# Side-chain swaps in a minibinder against a putative peptidoglycan-binding protein

The target is a putative peptidoglycan binding domain-containing protein from Micromonosporaceae; the sequence used may be one domain of it. Its site combines helices and loops, with charged residues scattered among nonpolar ones.

Target sequence: MPTQAQLLAESYWSREIVTPEVDWLGDELCRRAGRPRTAFGSKGNTAHLRGAHRSQEWIKRSQYCTSRTYTVQSGLTAEQERHIAGVDFTPGAWGTASNRALMVAQTRRLVEALKSGRLAGVREVIGTLDGRTVVGTRSDSSTFSSDSSHLDHWHLTLDRRRCRDQPLMGRIVAIALGDDHQEDELFCKFGDTGPAVKLLQYRLHNCGFAAQLGGVDGSYGDKTAAALKAAMASIGVTDDGRTYGPEEMMRMDIIVARRYGGGQGTQGPKGDPGPQGPTGAQGPAGPPGNVTVGDVIDEIAQRLTT

Starting 64-residue minibinder: MKLSRSFREFYQRSDPEILELLESADPSNPRDRFILAEAARLVAFIEQNPELKGMSFEEQMERI

This is the structural model for those sequences.
Amino acid sequence: MPTQAQLLAESYWSREIVTPEVDWLGDELCRRAGRPRTAFGSKGNTAHLRGAHRSQEWIKRSQYCTSRTYTVQSGLTAEQERHIAGVDFTPGAWGTASNRALMVAQTRRLVEALKSGRLAGVREVIGTLDGRTVVGTRSDSSTFSSDSSHLDHWHLTLDRRRCRDQPLMGRIVAIALGDDHQEDELFCKFGDTGPAVKLLQYRLHNCGFAAQLGGVDGSYGDKTAAALKAAMASIGVTDDGRTYGPEEMMRMDIIVARRYGGGQGTQGPKGDPGPQGPTGAQGPAGPPGNVTVGDVIDEIAQRLTT
Amino acid sequence: MKLSRSFREFYQRSDPEILELLESADPSNPRDRFILAEAARLVAFIEQNPELKGMSFEEQMERI
């Protein structure tokens, strides 16, 4: 058994990548669930001597790896070989009845979505469907056994090619926490027609994606999807552009602020000491990091009626 | 939904189909709240950019 110091000494350790999108997944799960950030784990340690909590490069070459085949994929780029693709989440306090209920609910939702094709890009989910036994489920619906720690946290293995897929991370959050995007909860989607689509198209044009968009015609086709995909990519978010919901709406606000805020960059994150932004600060912002989407929507709706 | 005069006049000039959508929106419905929020974002952007103030969507698109 290697020590943590032996794992840290290997060149593979510093080469492994936890992508910003996987970090966001952890941040968002913990934020929504009211859990400390340590409830989410990705990059492995001495407890993870095989599988997706370590890079594929490490699995293939480290003397400490115990399986050369588990979670290995063909056709990866050099960067993708370095991606950490395994994640764990502890939804509530370890070993409590309330956590066991959360585990059953979240595991059932994730497994159902995996089997129904709503989690394309996820390869495995490990947890409990009954609160008494652990089961792993693969994307082909086959099952396998795993250790009893999965009664208190669930594990999810991503395709190493999808670790930068922000829409997939958003779907994982929504499905696990029981607020999966239904079609009636989206603002609009591929195939829609009408004035709601025009609102999206006006924003895309005004944000600098007119060339991809091709015009404001109220039809959410391939060009509108391409424009939204390009818009998300401009802030480093992987998105297929085929759905427009609350997360895409808020990200468009970031894009607009960057494009028309000019040199009005803000100081870094308020929760941590960040760099001072340019001068010209507005009046008191007021919002701490706990402002909800609902709070923003309510404030905006009030403006429409005054 | 009852809109302020300035928002109603803006959308009447810019896109009457969007105005109809907004006036039929029910703010207690979560999807309709997103529609209202999206529409308000477009107007708020214009109000905060003095060179665009008073412009229709088509006028803005030509400038941008």

All structures and effects on binding described here come from computation, not measurement. Each round applies its swaps to the running best, initially the starting design.

## Round 1: F34→L and I35→M

Together, F34→L and I35→M are predicted to strengthen binding greatly. Both lie in the binder's third helix. Leucine keeps the phenylalanine's contacts with target F187, P246 and M249 but gives up I297, while position 35 meets target F187 before and after. A smaller side chain at 34 may fit this nonpolar patch better, although neither swap is tested alone. This variant becomes the running best.

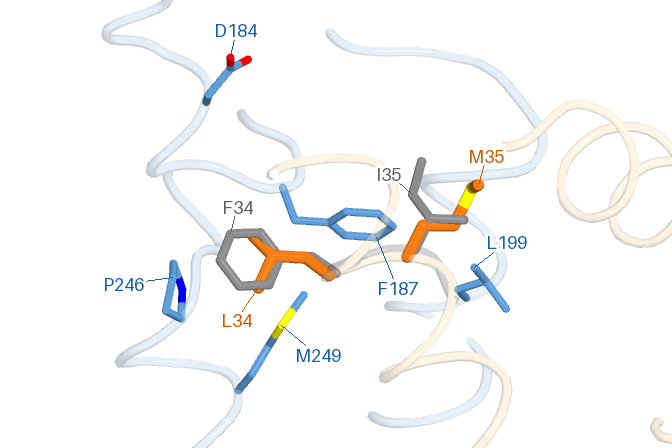
F34→L and I35→M near target F187, P246 and M249, with old side chains gray (overlaid on the new pose), new ones orange and target residues blue. Here and below, any dashes link polar atoms that lie close in one sampled model; the text follows the consensus of the predictions, so the two can differ.

## Round 2: M35→I, E38→M and N49→Q

The swaps M35→I, E38→M and N49→Q are expected to help. In the third helix, binder E38 had formed a salt bridge with target R203 and a hydrogen bond with Y244. Methionine forfeits those bonds, stays against both residues and M249, and adds target F187 and L199. Nonpolar packing may be worth more here than a charge that is costly to strip of water.

The longer loop residue Q49 rests on target Y260, which asparagine only grazed, and the restored I35 still meets target F187. All three swaps carry forward.

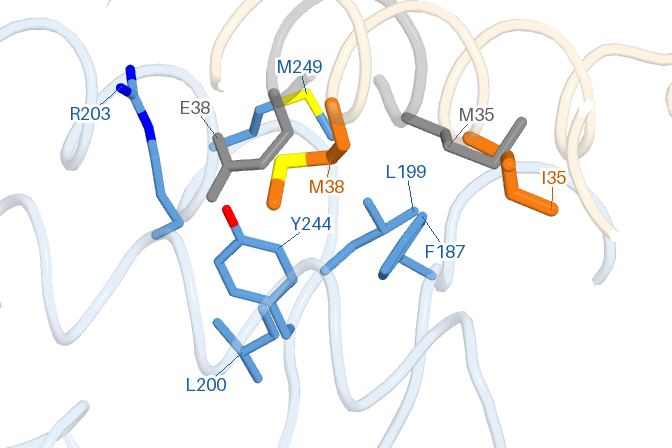
E38→M and M35→I with target F187, L199, R203, Y244 and M249.

## Round 3: L34→I and A40→S

With L34→I and A40→S, the design is predicted to bind far more weakly. Leucine touched target E185, F187, P246 and M249, whereas isoleucine reaches only F187, perhaps because it branches closer to the backbone. Serine keeps alanine's contacts but sets a hydroxyl beside the target's nonpolar I300 and L304. Either change could be costly, and neither is kept.

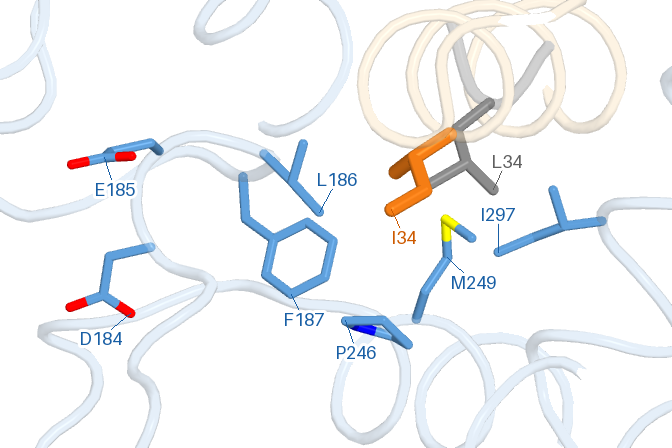
L34→I among target E185, F187, P246 and M249.

## Round 4: L34→Y, A40→F and E47→H

Combining L34→Y, A40→F and E47→H in the third helix is expected to hurt. Tyrosine trades target E185 for V293 and I297, phenylalanine meets the same target residues as alanine, and histidine brushes target P275. The binder shifts, separating its I35 from target F187 and its M38 from target R203. Added bulk may displace the helix, and the running best stands.

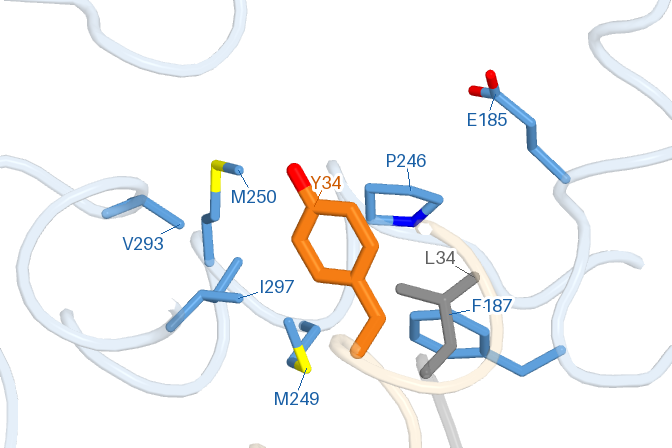
L34→Y with target F187, P246, M249, V293 and I297.

## Round 5: S4→Y and R31→I

The pair S4→Y and R31→I is predicted to diminish binding sharply. Previously, binder S4 shared a backbone hydrogen bond with target L304, and binder R31 bonded to the backbone of target F187. Isoleucine's side chain cannot donate such a bond, but the variant cannot be placed reliably, so the cause is uncertain. Both swaps are dropped.

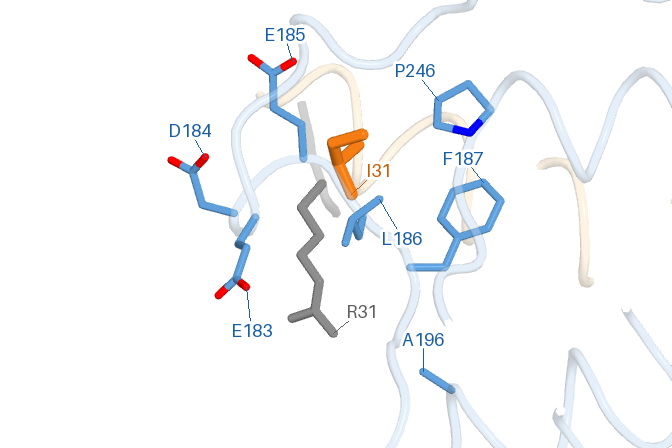
R31→I beside target E185, L186 and F187.

## Round 6: K2→H, F7→Y, F45→L and E47→N

Making K2→H, F7→Y, F45→L and E47→N is expected to hurt badly. In the running best, binder F7 lies against target L304 and binder F45 against target N206 and Y260, while K2 and E47 contribute little contact. Disturbed aromatic packing is a plausible cause, though no dependable model of the complex emerges. The set is discarded.

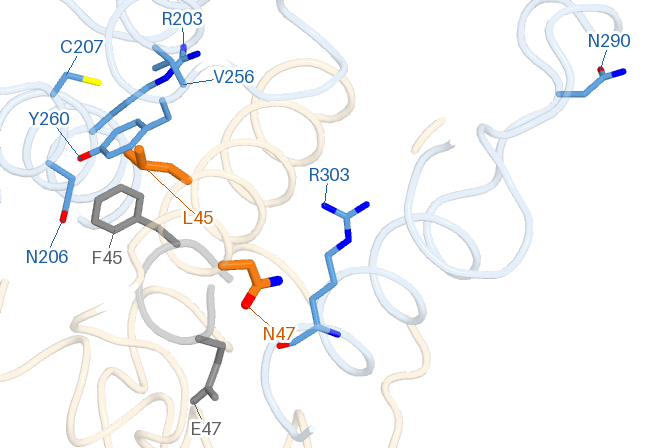
F45→L and E47→N with target N206, V256 and Y260.

## Round 7: R41→V and E47→Y

A design carrying R41→V and E47→Y is predicted to bind much more weakly. Binder R41 had formed a salt bridge with target D253, despite the nearby positive charge of target R203; binder E47 had no lasting partner. Short, neutral valine cannot replace that bridge, which may matter, but the new binding arrangement is unresolved. The running best is retained.

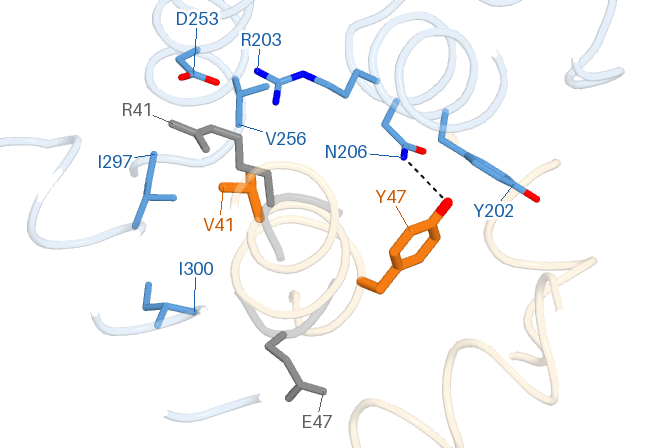
R41→V and E47→Y with target R203, D253 and V256.

## Round 8: L36→A, E47→V and Q60→N

The swaps L36→A, E47→V and Q60→N are predicted to weaken binding substantially. Alanine loses leucine's contact with target L304, N60 loses a faint touch on target N206, and position 47 remains unengaged. The binder moves, and the bond from its S4 to target L304 is among the further losses. Binder L36 may help secure this region, and the variant is set aside.

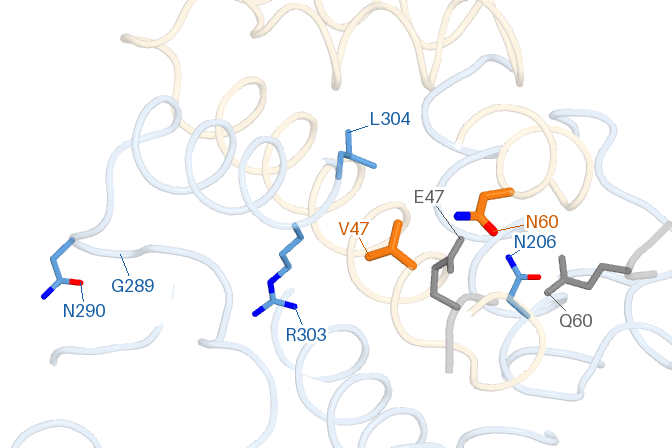
E47→V and Q60→N with target N206, N290, R303 and L304.

## Round 9: E17→R, I18→V, L34→V and V43→I

Together, E17→R, I18→V, L34→V and V43→I are expected to hurt severely. In the second helix, binder E17 had paired with target K198, and I18 had nestled against target P195, L199 and Y202. Arginine could repel that lysine, while valines at 18 and 34 offer less packing surface. Binder V43 had no stable contact. Without a trustworthy pose these remain inferences, and nothing carries forward.

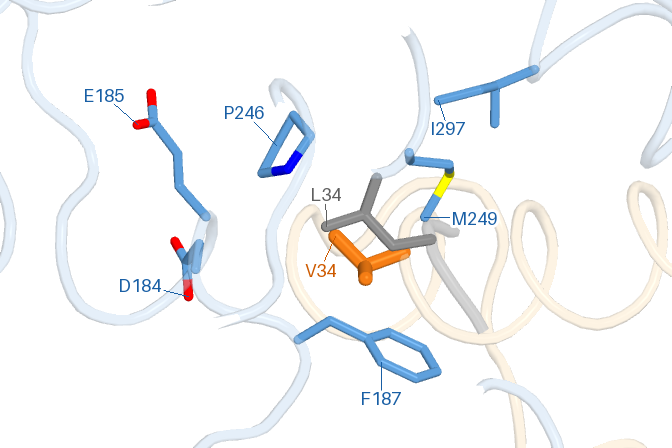
L34→V overlaid on the earlier pose, near target F187, P246 and M249.

## Round 10: S6→R, A37→S, A44→S and K53→R

Introducing S6→R, A37→S, A44→S and K53→R is predicted to boost binding. In the first helix, arginine hydrogen-bonds to the backbone of target T306, where serine had no partner. Position 37 loses target I297, and positions 44 and 53 remain without steady contacts. As the binder resettles, its L3 meets target L304 and its I64 meets target N206. Arginine's reach may explain the gain, but the credit belongs to the set, which gives the new running best.

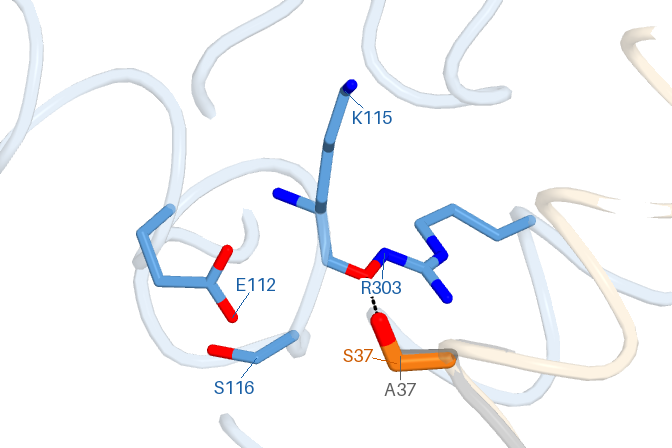
A37→S, with the old binder overlaid on the new pose, and target E112, K115, S116 and R303.

## Round 11: S4→V, F7→L, L36→A and M61→L

With S4→V, F7→L, L36→A and M61→L, the binder is predicted to bind far more weakly. Positions 4, 7 and 36 all release target L304, and in the altered pose binder R41 no longer packs against target D253. L61 adds target V216 and a backbone hydrogen bond to H205, but gains there apparently cannot offset the losses. The swaps are rejected.

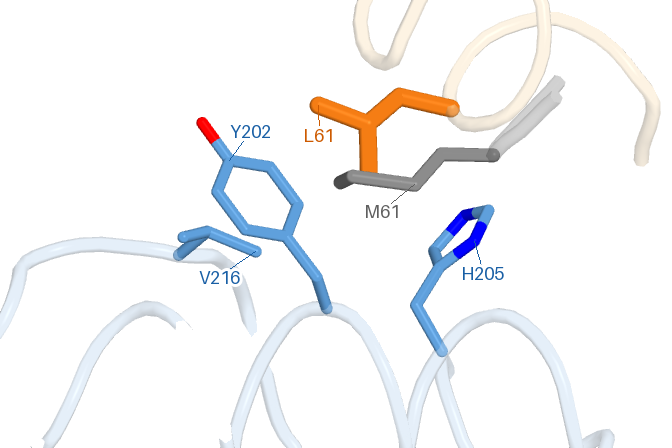
M61→L near target Y202, H205 and V216, with the old binder overlaid on the new pose.

## Round 12: R31→M, R33→E, L34→F and M61→Y

The combination R31→M, R33→E, L34→F and M61→Y is predicted to diminish binding greatly. M31 exchanges the bond to target F187's backbone for packing, and F34 loses target E185 and M249. Y61 leaves target Y202 and bonds to the backbone of G215, while position 33 stays free. The whole binder shifts, so no single cause stands out, and the running best holds.

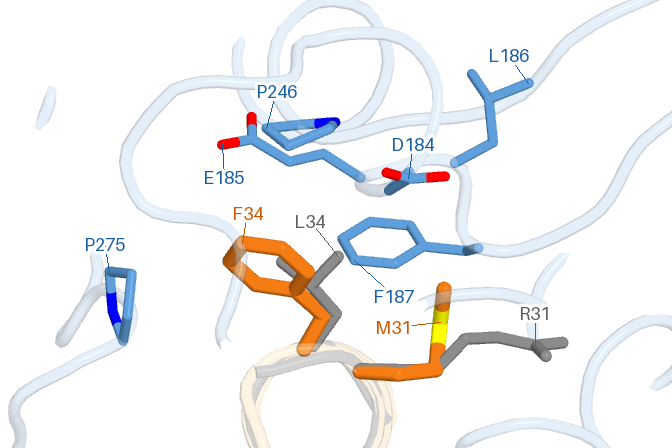
L34→F and R31→M near target E185, F187 and P246, with the old binder overlaid on the new pose.

## Round 13: L52→F and I64→L

The loop swaps L52→F and I64→L are expected to hurt considerably. Position 52 has no persistent target contact with either side chain, and L64 keeps target N206 while adding H205. These contacts do not explain the result. The pair is dropped.

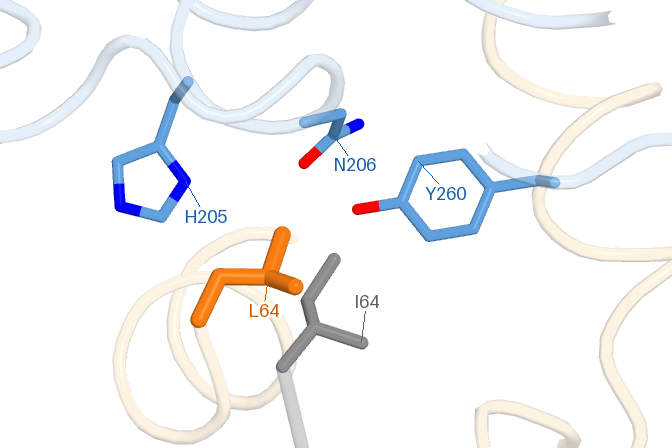
I64→L beside target H205, N206 and Y260.

## Round 14: M55→L and I64→L

Pairing M55→L with I64→L is predicted to leave binding about the same. Loop position 55 stays unengaged, and L64 only skims target H205, N206 and Y260, where isoleucine rested on N206. Since I64→L is tolerated here, L52→F is the likelier liability in round 13, perhaps through the binder's own fold. The running best is unchanged.

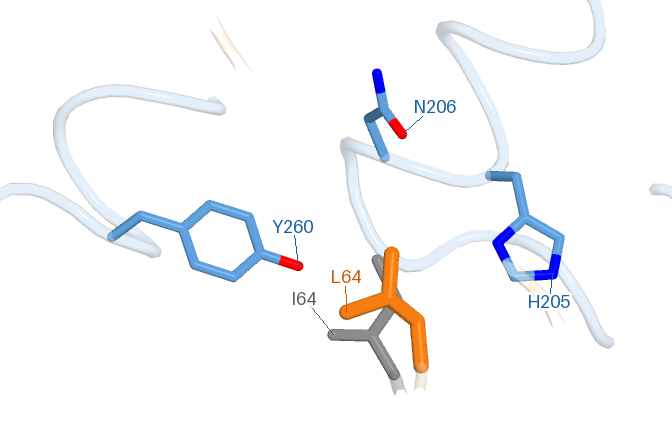
I64→L in this variant, with target H205, N206 and Y260.

## The resulting design

The overall best comes from round 10 and carries S6→R, F34→L, A37→S, E38→M, A44→S, N49→Q and K53→R. It is predicted to bind far more tightly than the starting design.

Final sequence: MKLSRRFREFYQRSDPEILELLESADPSNPRDRLILSMAARLVSFIEQQPELRGMSFEEQMERI

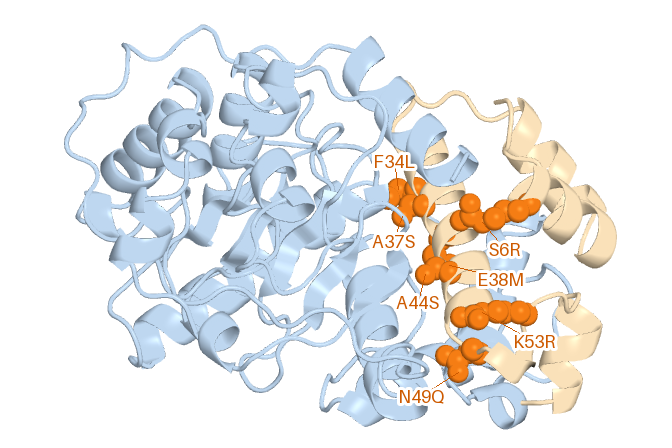
The final complex, with the target pale blue, the binder pale orange and side chains that differ from the start as orange spheres.

## What this target wants from a binder

Because the swaps came in groups, preferences at single positions are inferences. The predictions favor a third helix with medium-sized nonpolar side chains, L34 and M38, against the target patch around F187, L199 and M249. Arginines flank them: R31 for the backbone of target F187, and R41 for target D253.

Around target L304, the favored design keeps the backbone bond from S4 and packing from F7 and L36, with R6 reaching target T306. Elsewhere, it offers acidic D15 and E17 to target K198, nonpolar I18, L42 and M61 to target Y202, and F45 and Q49 to target Y260.

The predictions disfavor variants with aromatic or beta-branched residues at binder position 34, loss of R31 or R41, or trimmed packing against target L304. They also caution against extra bulk at binder position 52, even though it makes no steady contact with the target.